Side-chain changes in a minibinder against an L-PSP family endoribonuclease

The site on this L-PSP family endoribonuclease poses a problem of mixed chemistry. It is largely an extended stretch of loop and short strand in which aspartates are interspersed with prolines, leucines and a phenylalanine, with the end of a helix alongside. Any binder must therefore meet charged and nonpolar groups at close quarters. All structures and effects on binding described here were computed predictions, plausible but never measured.

Target sequence: MANHDLDFTPDLDPDSISSDVIGFNGILVSTQIPVRADGSLELGDITVQSECTLQALKVALERAGSSMDRVMHLTIYLTDMAERAAFNEVYKRFFAKPWPVRAAVGVASLAVEGMRVEVTAMAAKG

Starting binder sequence: SDAEDAAAASVAAQALEVAREVAEELREEARRRGGRPARPRWVSLEIYDPESDETFSVTMVIFVNPNGTAYYSISVRTRSGRVRNFRYEEDAR

The predicted pose of the binder on its target:
Amino acid sequence: MANHDLDFTPDLDPDSISSDVIGFNGILVSTQIPVRADGSLELGDITVQSECTLQALKVALERAGSSMDRVMHLTIYLTDMAERAAFNEVYKRFFAKPWPVRAAVGVASLAVEGMRVEVTAMAAKG
Amino acid sequence: SDAEDAAAASVAAQALEVAREVAEELREEARRRGGRPARPRWVSLEIYDPESDETFSVTMVIFVNPNGTAYYSISVRTRSGRVRNFRYEEDAR
Repeated sequence: MANHDLDFTPDLDPDSISSDVIGFNGILVSTQIPVRADGSLELGDITVQSECTLQALKVALERAGSSMDRVMHLTIYLTDMAERAAFNEVYKRFFAKPWPVRAAVGVASLAVEGMRVEVTAMAAKG
Repeated sequence: SDAEDAAAASVAAQALEVAREVAEELREEARRRGGRPARPRWVSLEIYDPESDETFSVTMVIFVNPNGTAYYSISVRTRSGRVRNFRYEEDAR
């Protein structure tokens, strides 16, 4: 029996124009940027931005009833591909074997000046 | 100021009681939906605080996740435009 309804986990900023996580048929989708728990952006080096972004993803998935170990696919957008190795060192602190599917992509810029990383995840519901 | 911060916290506590009532409605709706979470609710209200003689605009979003945990994000705004944010989570009772 197919279910066509969406499950919404809202951004905690009431004025946000995006959801934190959307679920459909047991698959969750979330996009995260280096945002701190207080809503401010982390615009330091790639290591602190990666930590902040993956922590935000972890929190978002947990709010949606899932977890980081249920991530199936992670797309990683970087403004500087030379920083991929540094991102990977942080990534290994948030994920473990068996690894999710991954794609790392270099982009000219992201939505906010100084932002170095953004990730989109597909995860199985909890 | 310390007095304005105390008023905002008192106002947030009052708003939280409204949010808890909304969360119970969302839990009941989720039960009727076979455990699927109800859509989040956005609520706006004004709360008068007699200690500060000030009315605060409150906006909040309430969500109950698939595990029954309620999440409350409560933004309290003064007439001067200052905003204080209060965030809570509570497991199912």

The 93-residue binder began with its sheet against the target's Phe8, Pro10, Leu12 and Pro14, while its first helix and the following loop reached the target's Asp5 and Asp7. Each trial was made on the best design so far, called the template.

Trial 1 changed arginine 36, in that binder loop, to asparagine, and the predicted verdict was an impaired binder. The arginine had formed salt bridges with the target's Asp5 and Asp7 and hydrogen bonds to Asn3 and the Asp5 backbone. The variant could not be placed reliably, probably because a short, neutral amide lacks the reach and charge for this acidic patch. Arginine stayed.

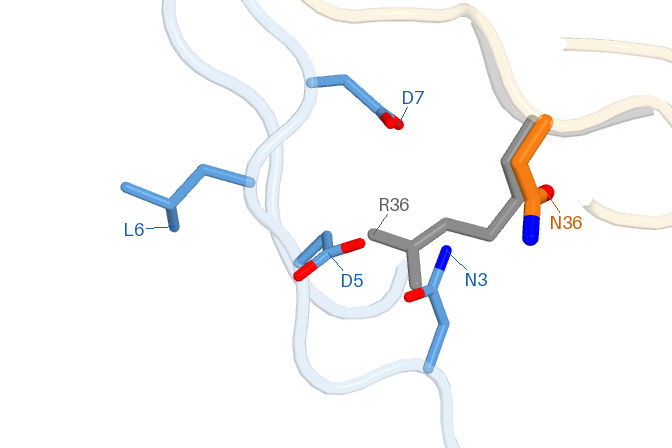
Arginine 36 to asparagine, with the old side chain in gray, the new one in orange and target residues, including Asn3, Asp5 and Asp7, in blue. Each close-up shows one of several predicted models, with close polar atoms joined by dashes; a bond that most other predictions lack is treated as absent in the text.

In trial 2, phenylalanine 63 to isoleucine rendered the binder far less potent in the prediction. From the second strand, the ring had lain against the target's Phe8, Thr9 and Pro10. With isoleucine no dependable binding mode emerged, suggesting that a branched aliphatic group could not replace a broad, flat one. The change was dropped.

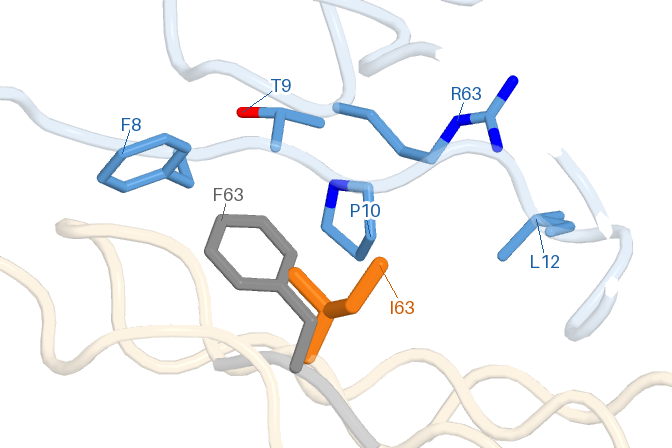
Phenylalanine 63 to isoleucine, overlaid on the earlier design's pose, near target Phe8, Thr9 and Pro10.

Trial 3 changed serine 75 to lysine, and as a result predicted affinity increased greatly. The serine, on the third strand, had only grazed the target's Pro14. Lysine rested against that proline and formed salt bridges with Asp13 and Asp15 on either side, so its hydrocarbon stem and charged tip apparently suited the whole segment. Binder Arg33 lost its salt bridge to target Asp5, and binder Pro37 its contact with Asp7, but this variant became the template.

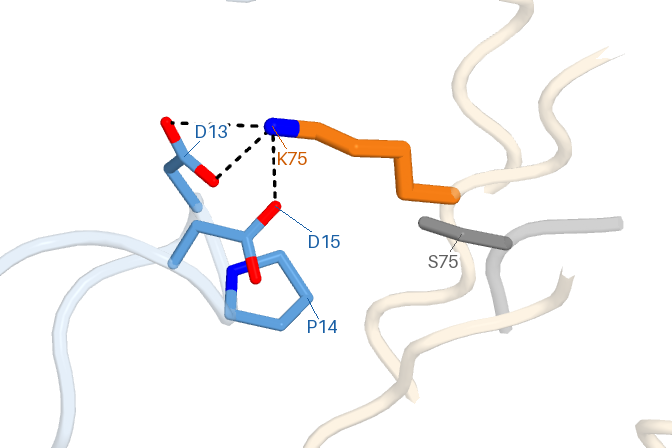
Serine 75 to lysine, beside target Asp13, Pro14 and Asp15.

After phenylalanine 63 was changed to aspartate in trial 4, the binder was expected to bind more loosely. Aspartate still touched the target's Pro10 but gave up the ring's contact with Thr9. A small carboxylate presumably covers this surface poorly, and phenylalanine was retained.

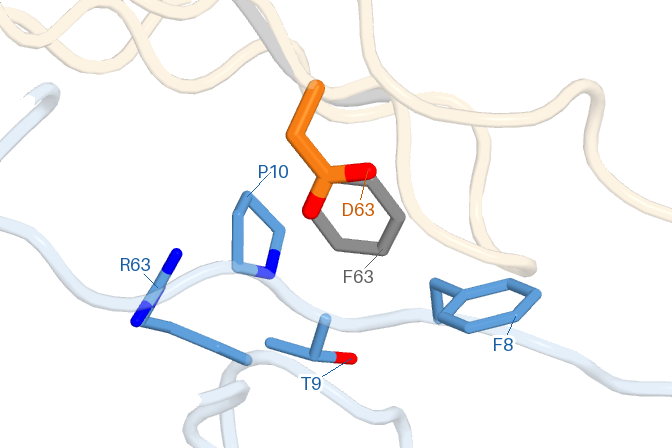
Phenylalanine 63 to aspartate, near target Phe8, Thr9 and Pro10.

Trial 5, proline 40 to methionine, was modelled as a strongly affinity-reducing change and was set aside. This loop proline had nestled against the target's Phe8 and Pro10, and without it the binder's position became uncertain. Proline offers a compact nonpolar surface while restraining the backbone, and flexible methionine may have sacrificed both fit and loop shape.

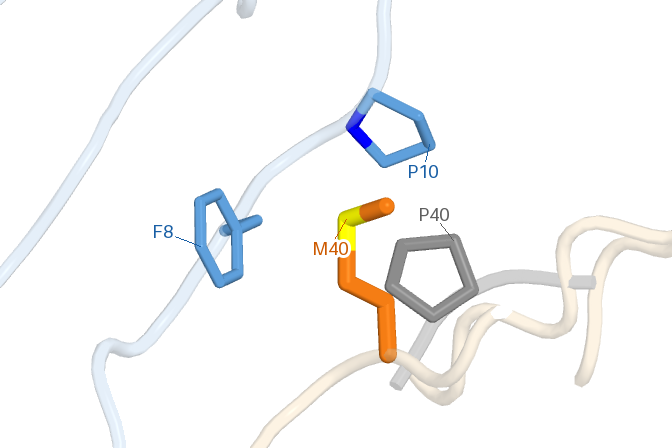
Proline 40 to methionine, beside target Phe8 and Pro10.

For arginine 33 to leucine, in trial 6, the computed verdict was an equivalent binder. In the template this helix arginine only brushed the target's Asp7. Leucine leaned on target His4 instead, and binder Pro37 regained its contact with Asp7. The charge at position 33 seemed dispensable, and the template stood.

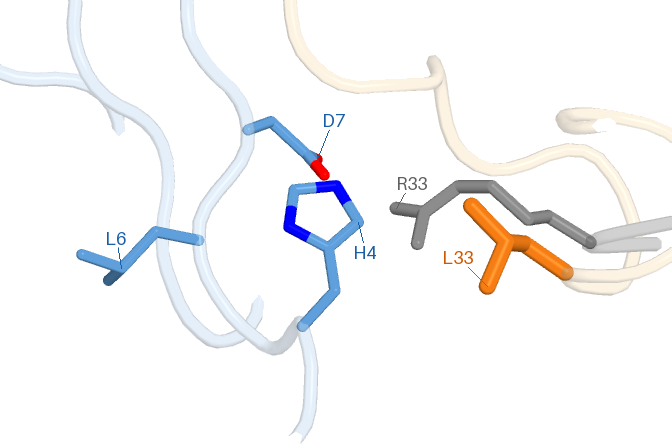
Arginine 33 to leucine, near target His4, Leu6 and Asp7.

In trial 7, threonine 59 to serine left the modelled binder neither more nor less potent. The second-strand threonine had skimmed the target's Pro14 and Asp15. Serine settled against Pro14, and binder Arg33 paired with target Asp7, but these adjustments brought no evident advantage and the change was not kept.

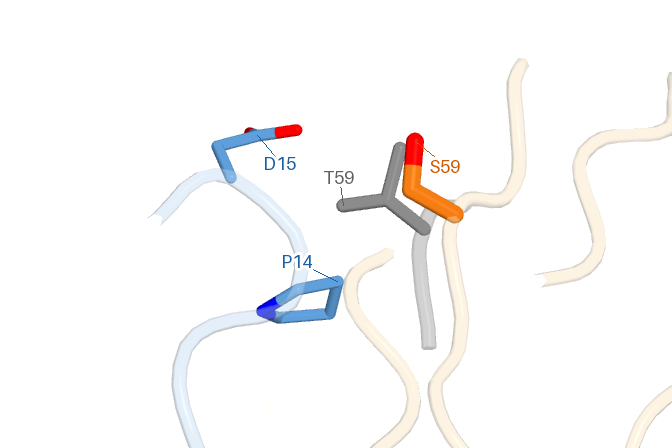
Threonine 59 to serine, beside target Pro14 and Asp15.

Trial 8 changed glutamate 21, asparagine 65 and serine 73 each to alanine, and predicted affinity increased. Position 21, in the first helix, had no stable target contact before or after. Position 65, on the second strand, lost its hydrogen bond to the backbone of target Arg63. Position 73, on the third, lost its bond to the backbone of target Leu12 but stayed in contact with that residue.

Elsewhere, binder Arg33 gained a salt bridge to target Asp7, and binder Thr59 and Tyr71 closed onto target Pro14 and Leu12, respectively. Binder Trp42 lost its hydrogen bond to the Pro14 backbone, and binder Arg87 its packing against Leu12. This trial alone could not apportion the credit, and all three alanines entered the template.

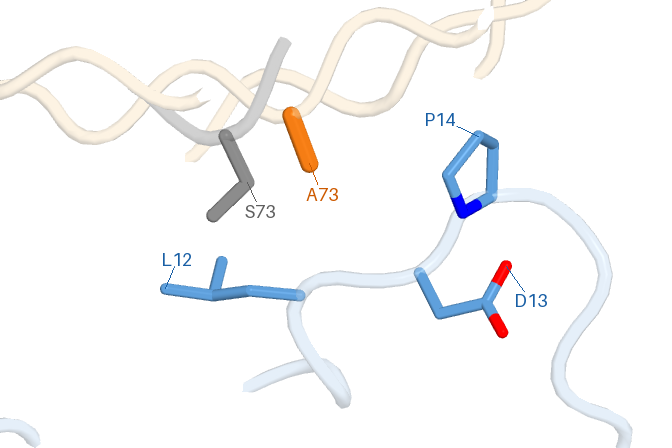
Serine 73 to alanine, beside target Leu12, Asp13 and Pro14.

After trial 9 returned alanine 73 to serine, the binder was predicted to bind more loosely. The hydrogen bond to the target's Leu12 backbone came back, and binder Val61 and Arg87 gained packing against Leu12. However, binder Thr59 drew away from target Pro14, and binder Lys75 no longer lay against Asp15. The hydroxyl may have cost more in room or lost hydration than its bond repaid. Alanine stayed, and this reversal suggested that it had contributed to the previous gain.

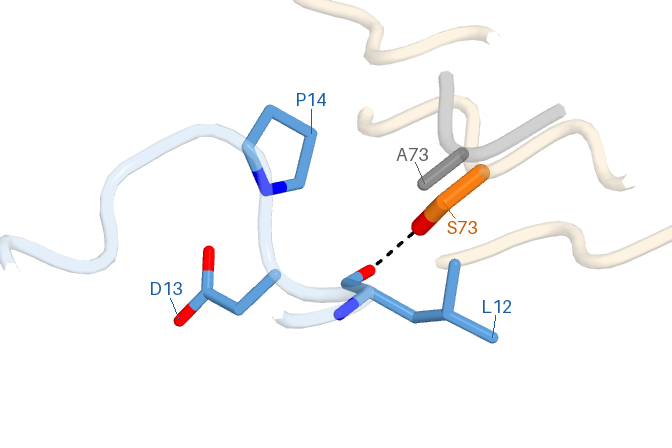
Alanine 73 to serine, beside target Leu12, Asp13 and Pro14.

Trial 10, phenylalanine 56 to tyrosine, was computed to be an affinity-neutral change. Neither ring at this second-strand position engaged the target consistently, which probably explains the indifference to an added hydroxyl. Binder Arg36 lost its packing against target Asp5 without apparent cost, and the template was unchanged.

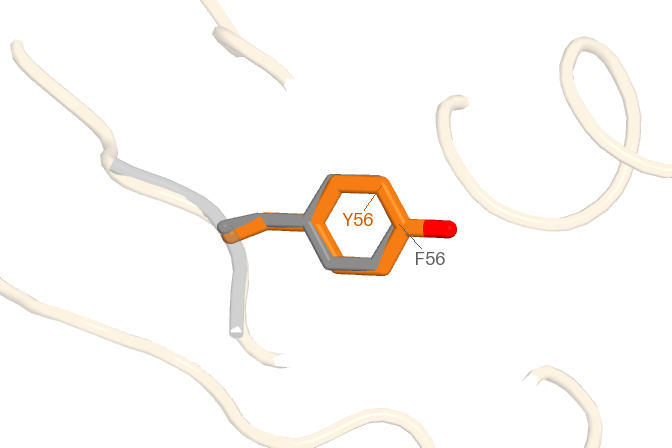
Phenylalanine 56 to tyrosine, with no target residue near enough to be drawn.

For valine 61 to arginine, in trial 11, the predicted verdict was a severely impaired binder. The second-strand valine had sat against the target's Pro10 and Pro14, and the variant yielded no trustworthy complex. Although the target is acidic nearby, this spot is nonpolar, and a long charged side chain probably could not be accommodated. Valine remained.

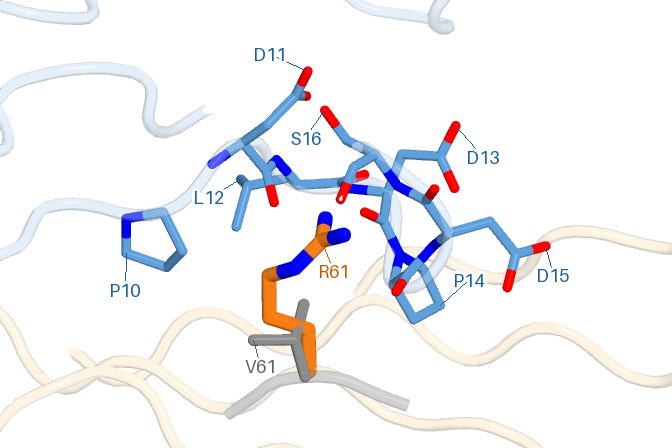
Valine 61 to arginine, overlaid on the earlier design's pose, near target Pro10, Leu12 and Pro14.

In trial 12, threonine 59 to isoleucine made no real difference to predicted potency. Isoleucine met the target's Pro14 as threonine had, and binder Trp42 recovered its hydrogen bond to that proline's backbone. Taken with the serine result, this suggested a position tolerant of modest polar and nonpolar side chains alike. Threonine was kept.

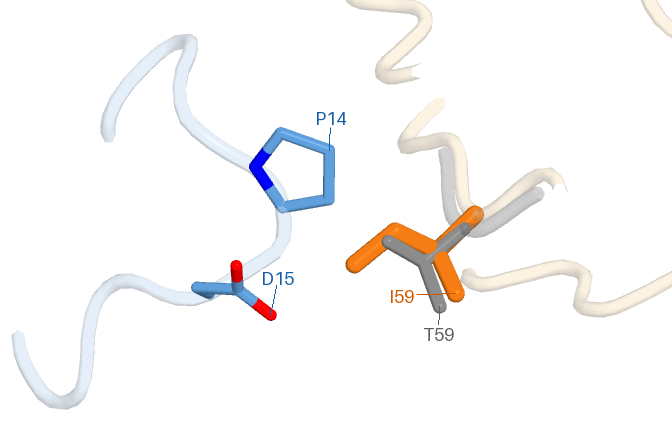
Threonine 59 to isoleucine, beside target Pro14 and Asp15.

Trial 13 changed proline 40 to glutamate, and computed affinity fell sharply. Where proline had fitted against the target's Phe8 and Pro10, no reliable arrangement remained. Negative charge may be unwelcome near so many aspartates, but neutral methionine had also fared badly, so loss of the proline ring was the simpler inference. Proline stayed in the template.

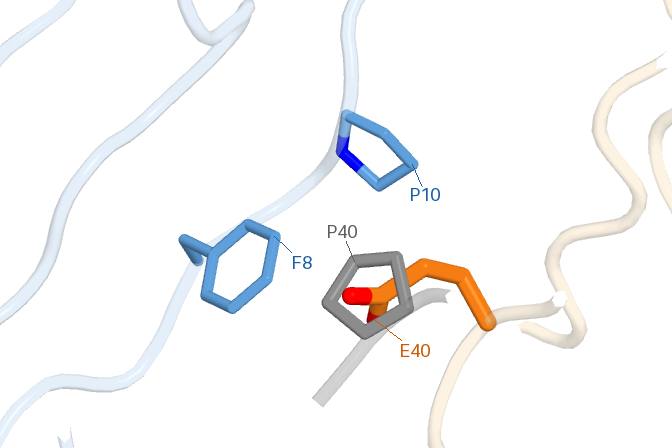
Proline 40 to glutamate, beside target Phe8 and Pro10.

After trial 14 changed arginine 39 to methionine, phenylalanine 63 to aspartate and arginine 77 to valine, the binder was expected to bind far more loosely. Methionine preserved the loop's contact with target Phe8. Aspartate again touched target Pro10 without Thr9, and valine, on the third strand, gave up a salt bridge to target Asp15. Among other shifts, binder Thr59 traded its Pro14 contact for a hydrogen bond to Asp15, and binder Tyr71 left target Leu12. Losing the ring and making the binder more negative could both have hurt, but their shares were unresolved. None was carried forward.

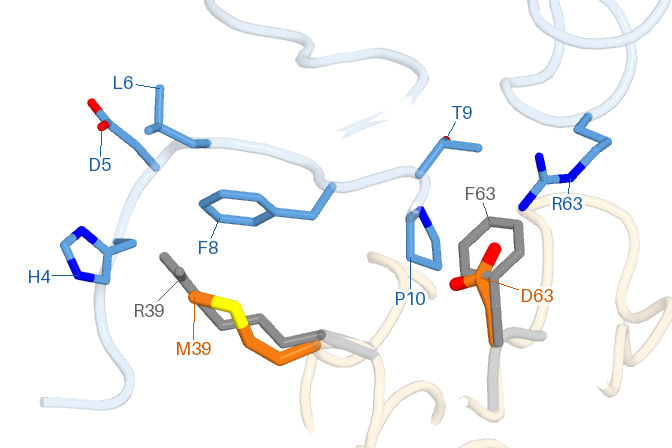
Phenylalanine 63 to aspartate and arginine 39 to methionine, near target Phe8, Thr9 and Pro10.

Trial 15 combined arginine 36 to proline, arginine 39 to valine and lysine 75 to tryptophan, a set predicted to be strongly affinity-reducing. Binder Arg36 had paired with the target's Asp5 and Asp7, Arg39 had lain on Phe8, and Lys75 had paired with Asp13 and Asp15. The variant found no convincing position, plausibly because both acidic patches lost partners at once. No single change could be blamed, and the set was discarded.

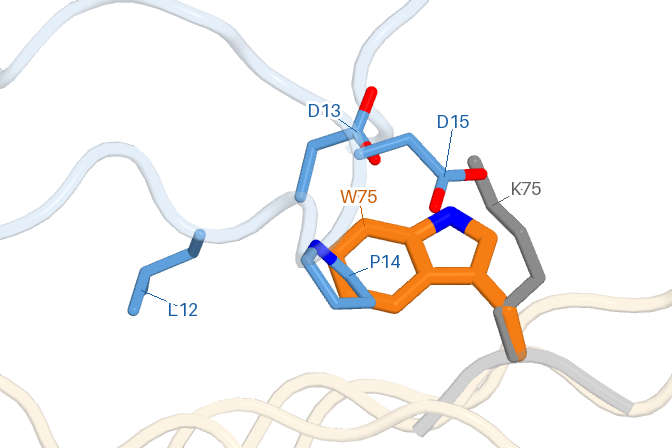
Lysine 75 to tryptophan, overlaid on the earlier design's pose, near target Asp13, Pro14 and Asp15.

For alanine 73 to glycine, in trial 16, the predicted verdict was an improved binder. Alanine had pressed on the target's Leu12, whereas glycine hardly reached Leu12 or Pro14. Binder Val61 and Arg87 now packed against Leu12, although Arg87 lost a hydrogen bond to its backbone, and binder Trp42 bonded again to the Pro14 backbone. The progression from serine through alanine to glycine suggested that less bulk here let the target loop settle against neighbouring side chains. The glycine variant became the template.

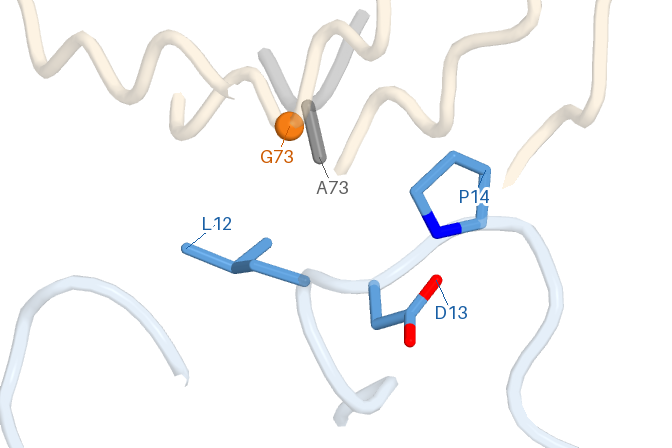
Alanine 73 to glycine, beside target Leu12, Asp13 and Pro14.

In trial 17, arginine 33 to tyrosine, arginine 39 to phenylalanine and tryptophan 42 to leucine rendered the modelled binder far less potent. Tyrosine lost the salt bridge to target Asp5, while phenylalanine maintained contact with target Phe8. On the first strand, leucine still touched target Pro14 but lacked the indole's reach to Pro10 and its hydrogen bond to the Pro14 backbone. Binder Arg36 and Arg87 also lost bonds to the backbones of target Asp5 and Ala37. Removing the tryptophan was a plausible cause, though never tested alone. The template stood.

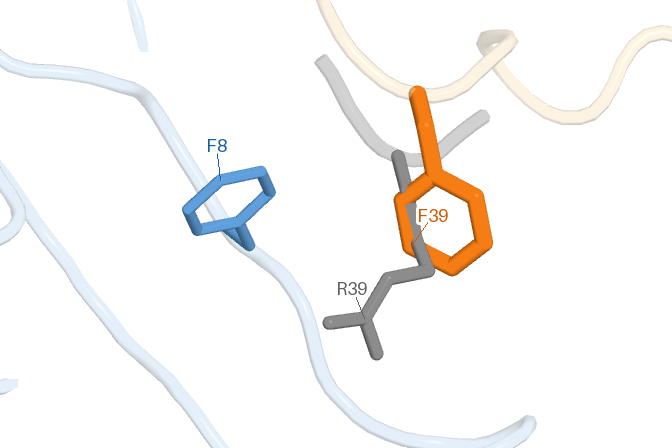
Arginine 39 to phenylalanine, beside target Phe8.

Trial 18 changed phenylalanine 63 to leucine, and predicted affinity dropped steeply. Leucine kept contact with the target's Pro10 but lost Thr9, and the same backbone bonds from binder Arg36 and Arg87 disappeared. Every replacement tried here pointed to a need for the ring's shape, so phenylalanine stayed. The contacts did not explain why aspartate, on an earlier template, had cost less than leucine or isoleucine.

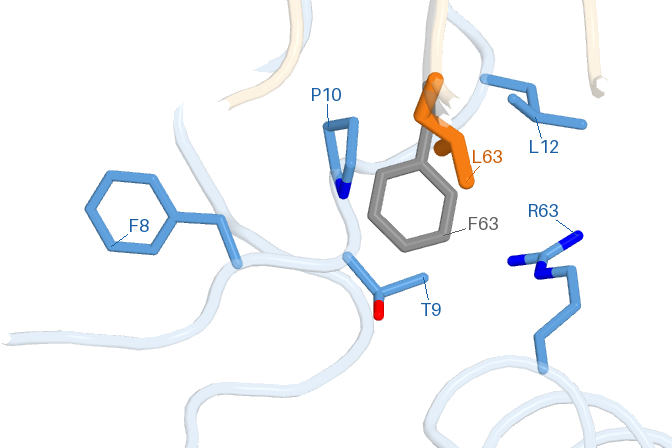
Phenylalanine 63 to leucine, near target Phe8, Thr9 and Pro10.

After trial 19 changed methionine 60 to alanine, alanine 65 to glutamate and lysine 75 to tyrosine, binding was expected to be far looser. Binder Met60 and Ala65, on the second strand, had made only glancing contact with target Pro14 and Arg63, whereas Lys75 had held Asp13 and Asp15. No credible complex emerged. Losing the lysine's charge may have mattered, but the other changes could not be excluded, and none was kept.

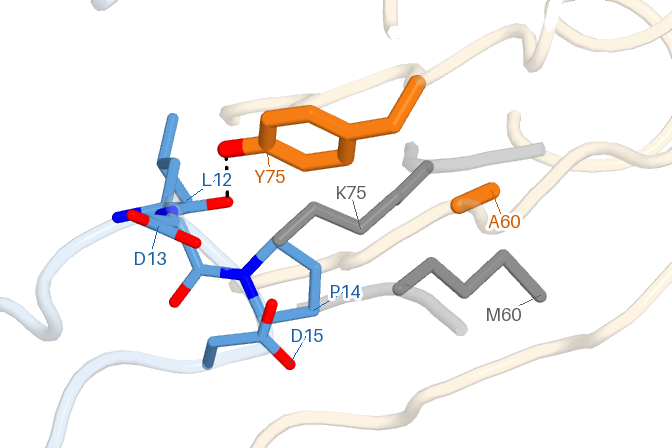
Lysine 75 to tyrosine and methionine 60 to alanine, overlaid on the earlier design's pose, near target Asp13, Pro14 and Asp15.

The best design overall came from trial 16. It had a confidently modelled interface and was predicted to bind far better than the start, from which it differed by glutamate 21 to alanine, asparagine 65 to alanine, serine 73 to glycine and serine 75 to lysine.

Final binder sequence: SDAEDAAAASVAAQALEVARAVAEELREEARRRGGRPARPRWVSLEIYDPESDETFSVTMVIFVAPNGTAYYGIKVRTRSGRVRNFRYEEDAR

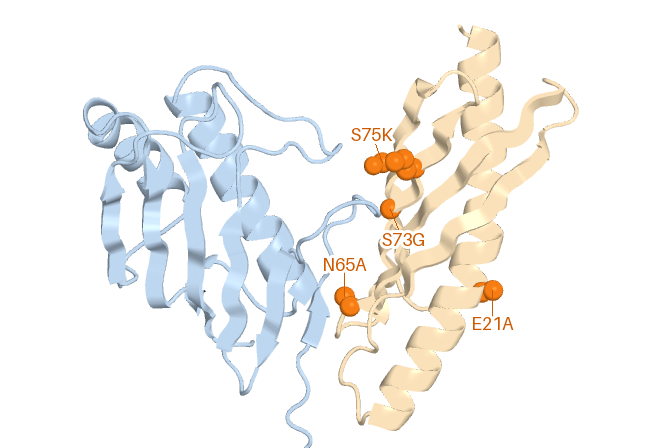
The whole final complex, with the target in pale blue, the binder in pale orange and the side chains that differ from the start as orange spheres.

Against this target, the predictions favor long, positive side chains facing the acidic patches: binder Arg36 for Asp5 and Asp7, and binder Lys75 for Asp13 and Asp15. Between them they favor closely fitted nonpolar shapes, with binder Pro40 on target Phe8 and Pro10, aromatic Phe63 on Thr9 and Pro10, and compact Val61 among Pro10, Leu12 and Pro14. Binder Trp42 probably belongs with these, on less direct evidence. Position 73 does best with glycine, even at the price of a hydrogen bond, while positions 33, 56 and 59 allow some latitude. The predictions disfavor removing positive charge opposite the aspartates, putting a large charged group at 61, replacing the proline at 40, or exchanging the ring at 63 for an aliphatic or acidic side chain.